# Side-chain swaps in a minibinder for the beta-1-syntrophin PH domain

The starting design was a 64-residue minibinder with three helices, modelled against the PH domain of human beta-1-syntrophin. All structures and binding outcomes here were computed, not measured.

Target sequence: EIRHLGWLAEKVPGESKKQWKPALVVLTEKDLLIYDSMPRRKEAWFSPVHTYPLLATRLVHSGPGKGSPQAGVDLSFATRTGTRQGIETHLFRAETSRDLSHWTRSIVQGCH

Starting binder: MTREEVIVQVLDHLIEEAEDYVRGDKEFHKFAKEILEGQYEDEDDMIEGVKEYLEGTKEEFKNA

Here is the predicted structure of the unmutated complex.
């Protein structure tokens, strides 16, 4: 069962380029699935560009949520996923503080 | 839950919320314009067209 889905901007890894790329992000019971665009074919749905297992993932940063005096100042959040190759940190940006709160709450619940 | 079942749930959600996404999400709006190749009269027509497209995609998973 999916718990939440929507579009987020994900920071593209790179040395000097601070580029945010839109992605369709799906939160399931077990994984955070990242698609870099809407899949156009059946096969593409099986090939998210990233799969972050929730068992190995935790929220490590979140901007202020809805209701905070500073809501909207920082719409980003970050997750940390342990992999066989090491610890990976991934940065996302929501469009509104409401979306940010919803994503971060849902991710924290899924990681437990 | 199988990966196919997850994908069908994603498609069901997108179909159910298509109006809100077409009207309010820049990336989904662009997607809709691209798959319809500009063949729509207005936003309501675009919403119905993208729903039909996604229903077709969902049927591909049901017939596998």
């Amino acid at each position: 069962e999916i718990r939440h889905l929507g579009w987020l901007a994900e920071k593209v890894p790179g040395e000097s380029k601070k580029q945010w790329k839109p992605a369709l992000v799906v939160l399931t019971e077990k994984d955070l699935l990242i698609y870099d665009s809407m899949p156009r074919r059946k096969e593409a749905w099986f090939s998210p560009v990233h799969t972050y297992p929730l068992l190995a993932t935790r929220l490590v940063h979140s901007g202020p949520g809805k209701g905070s005096p500073q809501a909207g100042v920082d719409l980003s959040f970050a997750t940390r996923t342990g992999t066989r190759q090491g610890i990976e940190t991934h940065l996302f940006r929501a469009e509104t503080s409401r979306d940010l709160s919803h994503w971060t709450r849902s991710i924290v619940q899924g990681c437990h | 839950m199988t990966r196919e079942e997850v994908i069908v749930q994603v498609l069901d959600h997108l179909i159910e919320e298509a109006e809100d996404y077409v009207r309010g999400d820049k990336e989904f709006h662009k997607f809709a314009k691209e798959i319809l190749e500009g063949q729509y009269e207005d936003e309501d027509d675009m919403i119905e067209g993208v729903k039909e497209y996604l229903e077709g995609t969902k049927e591909e998973f049901k017939n596998a």

Helix 1 lay along a largely hydrophobic surface, with binder residues Ile7, Val10, Leu11, His13 and Leu14 together covering the target's Ile2, Leu5, Val26, Met38, Trp45 and Phe46. The following loop and the start of helix 2 met target Trp7. Helices 2 and 3 both reached target Arg40, and the binder's Phe61 rested against target Lys42, Trp45 and Phe46.

Each candidate was built from, and compared with, the current lead, meaning the best design up to that point.

## M1K + D25W

The binder's Met1, which lay against target Glu1, became lysine, and its loop residue Asp25, next to target Trp7, became tryptophan. In silico, the candidate was level with the starting design, which stayed the lead.

Trp25 touched target Trp7 and Asp99, while Lys1 only grazed target Glu1. Placing opposite charges near each other did not produce a salt bridge, perhaps because chain ends tend to be mobile.

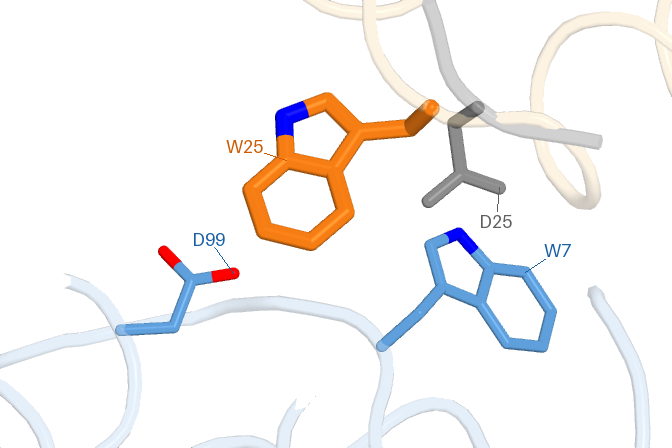
D25W beside target Trp7 and Asp99, with the old side chain in gray, the new one in orange and target residues in blue. Dashes in these pictures mark polar contacts in a single prediction; a bond that most other predictions lack is treated as absent in the text.

## Y53F

Tyr53, in binder helix 3, formed a hydrogen bond to the backbone of target Arg40. Swapping it for phenylalanine removed only the hydroxyl. This candidate outperformed the start in silico and became the current lead.

Phe53 packed against Arg40 instead. Elsewhere, binder Arg3 gained a salt bridge to target Asp31, Leu14 reached target Trp45, and Glu60 hydrogen-bonded to the backbone of target Lys42. A hydroxyl must shed water to enter an interface, and the original hydrogen bond may not have repaid that cost.

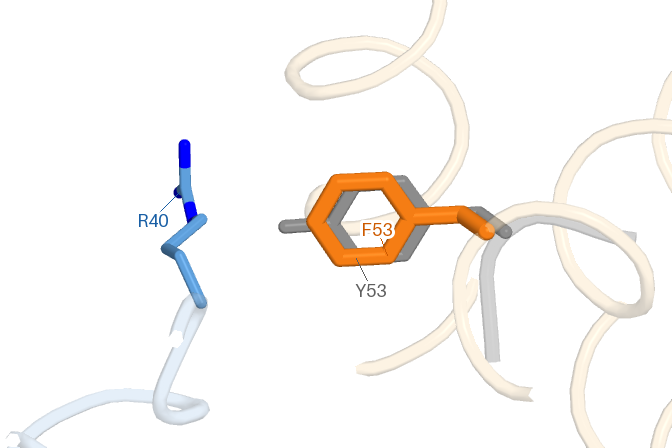
Y53F shown with target Arg40.

## Y21F

The same hydroxyl removal came next at Tyr21 in binder helix 1, which only brushed target Leu5. The predicted result was essentially unchanged, and the swap was dropped.

Phe21 did settle more closely against Leu5, but a little extra packing at the rim of the site apparently counted for little.

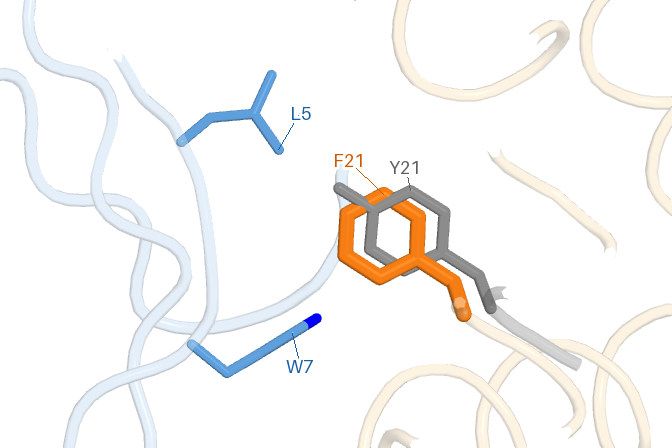
Y21F near target Leu5 and Trp7.

## E4Y + L14W + I35Y

Three binder positions received large aromatic rings. Glu4 had touched target Phe46, Leu14 had lain against target Met38 and Trp45, and Ile35 had met target Arg40. The candidate underperformed the current lead by a wide margin in silico and was discarded.

The binder could no longer be placed reliably, so there were no new contacts to interpret. Crowding by tryptophan at the central position 14 is plausible, although either tyrosine could have contributed.

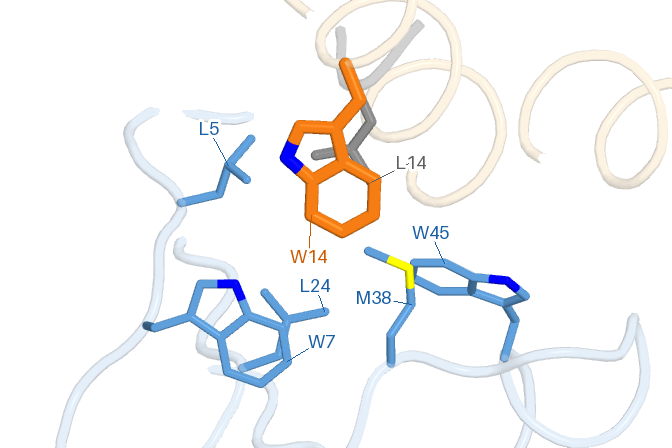
L14W among target Leu5, Trp7, Leu24, Met38 and Trp45.

## F31M

Phe31 in binder helix 2, which rested on target Met38, was swapped for methionine. The result underperformed in silico, so phenylalanine stayed.

Met31 still touched target Met38, but the binder lost Arg3's salt bridge to target Asp31 and Leu14's contact with target Trp45. Binder Glu27 also came close to the like-charged target Glu95. A rigid ring may hold this interface in register better than a flexible chain does.

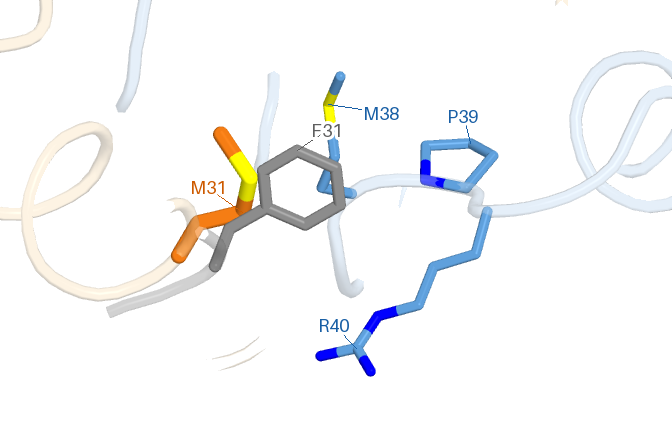
F31M beside target Met38, Pro39 and Arg40.

## D25N + E27A + A64D

These swaps removed two negative charges from the binder and added one at its tail. Asp25 had touched target Trp7, Glu27 had touched target Trp7 and Pro22, and Ala64 had just reached target Lys42. The computed outcome was a near tie, and the lead was unchanged.

Asn25 hydrogen-bonded to target Glu95, and Asp64 formed a salt bridge with target Lys42. However, Ala27 fell short of target Pro22, and binder Arg3 lost its salt bridge. The gains and losses may have cancelled.

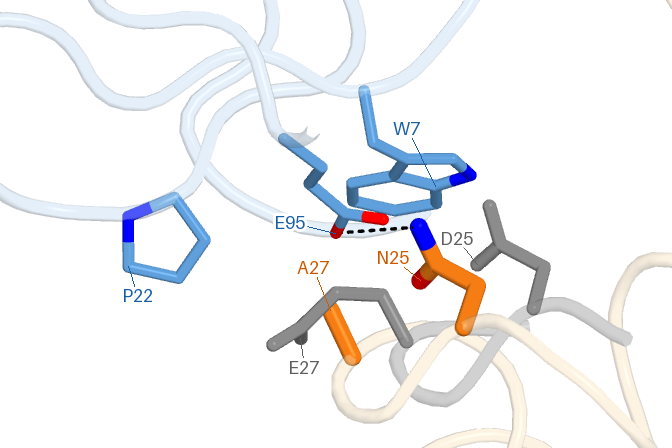
E27A and D25N with target Trp7, Pro22 and Glu95.

## L11F + L14Y + A64Y

Aromatic residues replaced the binder's Leu11, which sat on target Trp45, Leu14, on target Met38 and Trp45, and Ala64, at the edge of target Lys42. In silico this combination underperformed badly, and none of it was kept.

No dependable binding arrangement emerged. Enlarging two leucines a helical turn apart may have overfilled the space around Trp45, or Tyr14 may have pushed a hydroxyl into hydrophobic surroundings. The individual effects could not be separated.

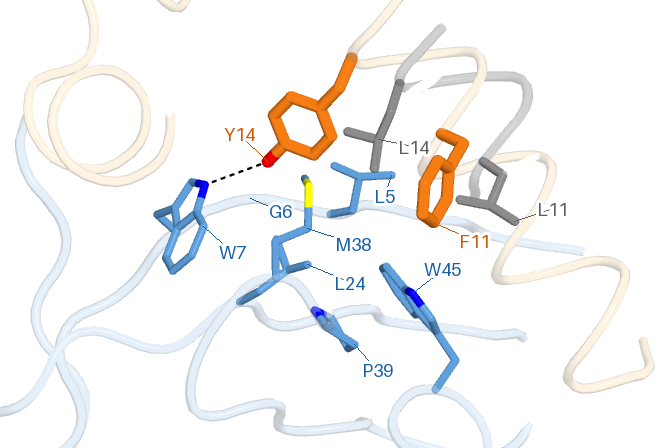
L14Y and L11F with target Leu5, Gly6, Trp7, Leu24, Met38, Pro39 and Trp45.

## D25M + F31I + T57F

Here the binder's Asp25, by target Trp7, became methionine, Phe31, on target Met38, became isoleucine, and Thr57, against target Arg41, became phenylalanine. The current lead far outperformed this candidate in silico and kept its place.

The modelled placement was too uncertain to read. Losing the Phe31 ring is a reasonable suspect, given the F31M result, but the other swaps could also have mattered.

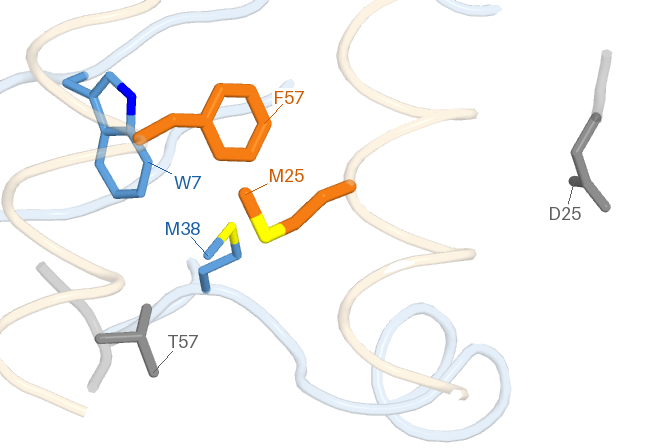
T57F and D25M with target Trp7 and Met38, the old binder overlaid on the new pose.

## Q9A + H13I + L14F

All three swaps fell in binder helix 1. Gln9 had hydrogen-bonded to the backbone of target Ile2, His13 had leaned on target Leu5, and Leu14 had touched target Met38 and Trp45. Together they outperformed the current lead in silico and were carried forward with Y53F.

Ala9 packed against target Ile2, Ile13 spanned target Ile2 and Leu5, and Phe14 contacted target Leu5, Leu24 and Met38. Broader hydrophobic coverage probably outweighed the loss of Gln9's hydrogen bond and Arg3's salt bridge. Phenylalanine, smaller than tryptophan and lacking tyrosine's hydroxyl, may suit position 14 better than either, though none was tested alone.

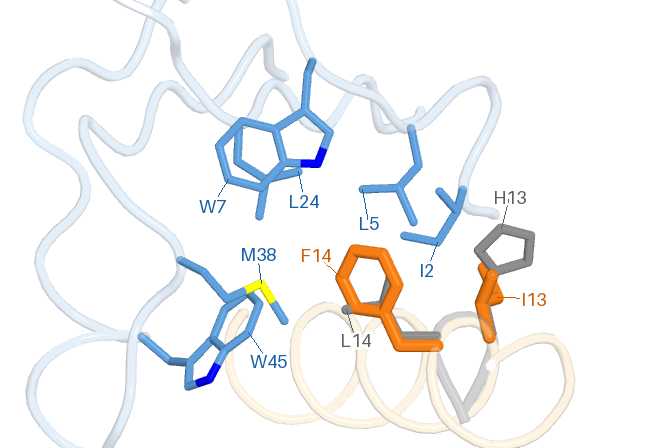
L14F and H13I with target Ile2, Leu5, Trp7, Leu24, Met38 and Trp45.

## R3F + E27S + E60D

This candidate put a ring at binder Arg3, which touched target Leu33 and Phe46, and shortened two binder glutamates. Glu27 had met target Trp7 and Pro22, while Glu60 had hydrogen-bonded to the backbone of target Lys42, near the like-charged target Glu43. The set underperformed in silico and was left behind.

Phe3 added a contact with target Pro48, but Ser27 lost target Pro22, Asp60 lost the hydrogen bond, and binder Ile7 came off target Phe46. Those losses may have cost more than the ring supplied.

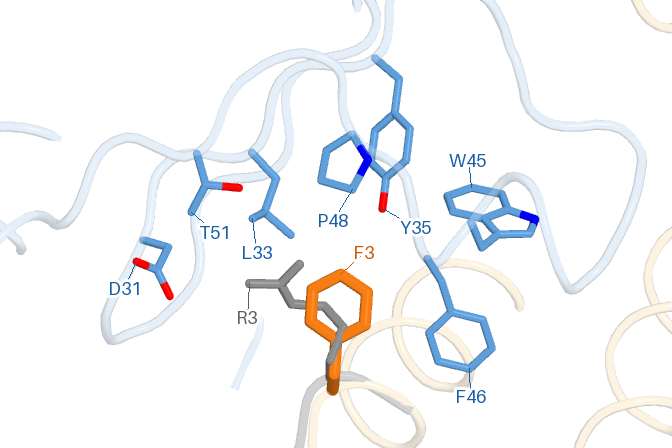
R3F among target Asp31, Leu33, Tyr35, Trp45, Phe46, Pro48 and Thr51.

## E4K + I35V

Binder Glu4, in glancing contact with target Phe46, had its charge reversed, and Ile35, against target Arg40, was trimmed to valine. The candidate neither outperformed nor underperformed in silico, so the lead stood.

Lys4 remained peripheral. Val35 and binder Phe53 both loosened from Arg40 while binder Phe31 moved against it, suggesting that the packing was simply redistributed.

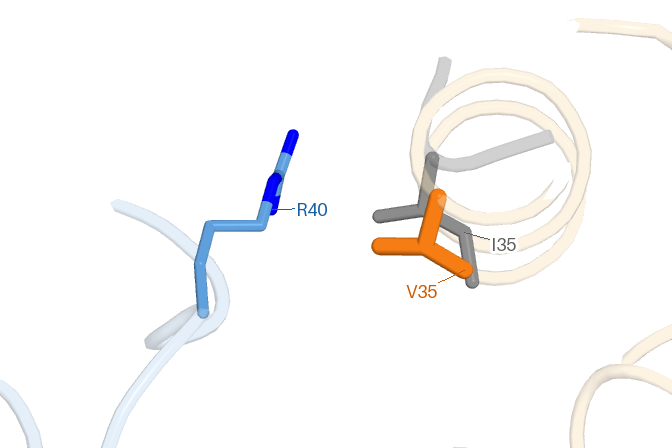
I35V next to target Arg40.

## E27D

Binder Glu27, lying against target Trp7 and Pro22, was shortened by one carbon while keeping its charge. Predicted performance held steady, and glutamate was retained.

Asp27 kept the Trp7 contact, lost Pro22 and sat near the negatively charged target Glu95. Reaching Pro22 therefore seemed to matter little on its own.

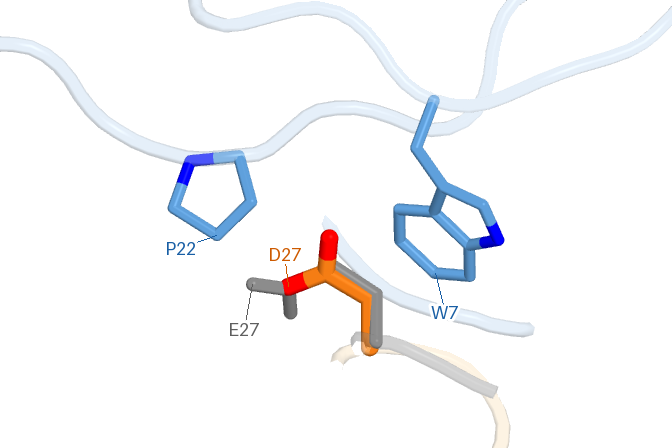
E27D beside target Trp7 and Pro22.

## D25N + F61V

Binder Asp25, on target Trp7, again became asparagine, this time with valine replacing Phe61, which touched target Lys42 and Phe46. In silico the pair outperformed the current lead, and both swaps were adopted.

Each new residue kept the same partners, so their own contacts did not explain the gain. Elsewhere, binder Phe14 reached target Trp45 and binder Phe28 met target Met38, while Glu60 lost its hydrogen bond. A smaller residue at 61 may have let the helices settle closer. D25N had earlier appeared in a neutral combination, but neither swap was isolated.

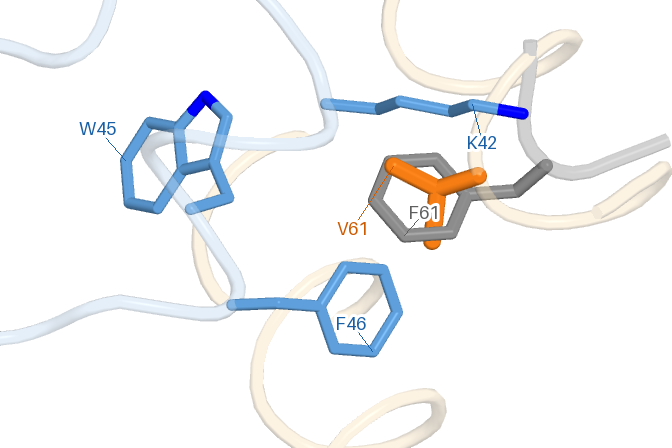
F61V with target Lys42, Trp45 and Phe46.

## V6I

Val6 in binder helix 1, resting on target Thr28, grew by one carbon to isoleucine. This was roughly a draw in silico and was not taken forward.

Ile6 kept Thr28 and also reached target Ile2. Binder Ala9, Val10 and Ile13 already covered that residue, which may be why another contact added little.

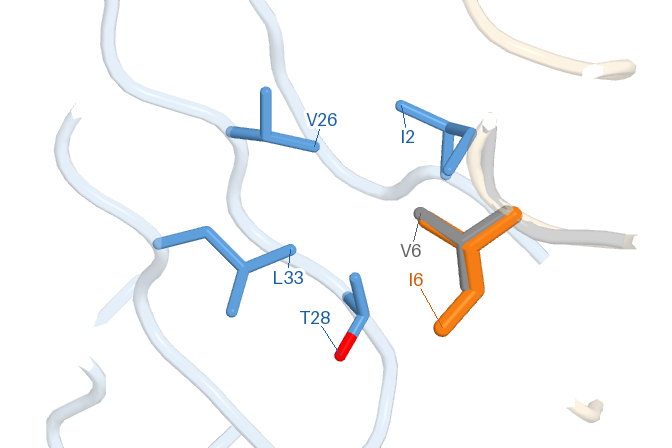
V6I among target Ile2, Val26, Thr28 and Leu33.

## E34Q + L54I + V61Y

Binder Glu34, salt-bridged to target Arg40, became neutral glutamine. Leu54, which skimmed target Met38, became isoleucine, and Val61, against target Lys42 and Phe46, became tyrosine. The candidate underperformed heavily in silico and was rejected.

The prediction gave no trustworthy complex. Losing the charge pair, returning bulk to position 61 and putting a beta-branched residue in helix 3 are all possible causes.

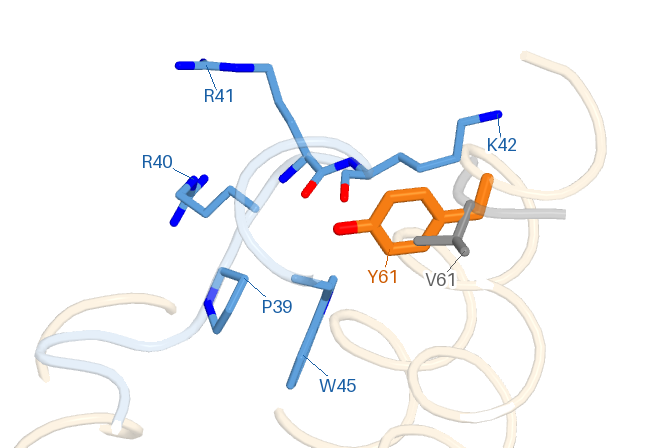
V61Y with target Pro39, Arg40, Arg41, Lys42 and Trp45, the old binder overlaid on the new pose.

## The final design

The best design overall carried Q9A + H13I + L14F + D25N + Y53F + F61V. It far outperformed the start in silico, and its interface was predicted with confidence.

Final binder: MTREEVIVAVLDIFIEEAEDYVRGNKEFHKFAKEILEGQYEDEDDMIEGVKEFLEGTKEEVKNA

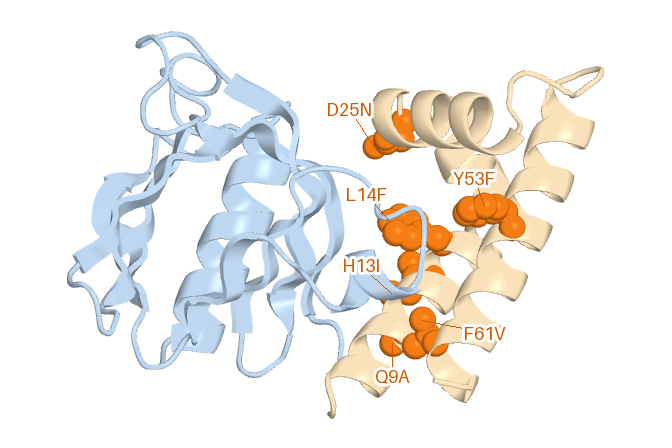
The whole final complex, with the target in pale blue, the binder in pale orange and side chains that differ from the start as orange spheres.

## What this target wants from a binder

The predictions favor a continuous hydrophobic face on helix 1. Binder Ile7, Val10 and Leu11 gathered around target Trp45, Ala9 and Ile13 covered target Ile2, and Phe14 spanned target Leu5, Leu24, Met38 and Trp45.

Around target Met38 and Arg40, they favor phenylalanine at binder positions 31 and 53, the preferences best supported by single swaps. The best design also kept Glu34 paired with target Arg40 and placed a compact valine at 61, although the evidence for both came from combined swaps. Extra packing at binder positions 6, 21 and 25 brought no evident benefit.

The predictions argue against giving up the Phe31 ring. More tentatively, they discourage tryptophan or tyrosine at 14, tyrosine at 61, and adding several bulky rings at once. Overall, well-fitted nonpolar side chains appeared to do more for predicted binding than additional hydrogen bonds or salt bridges.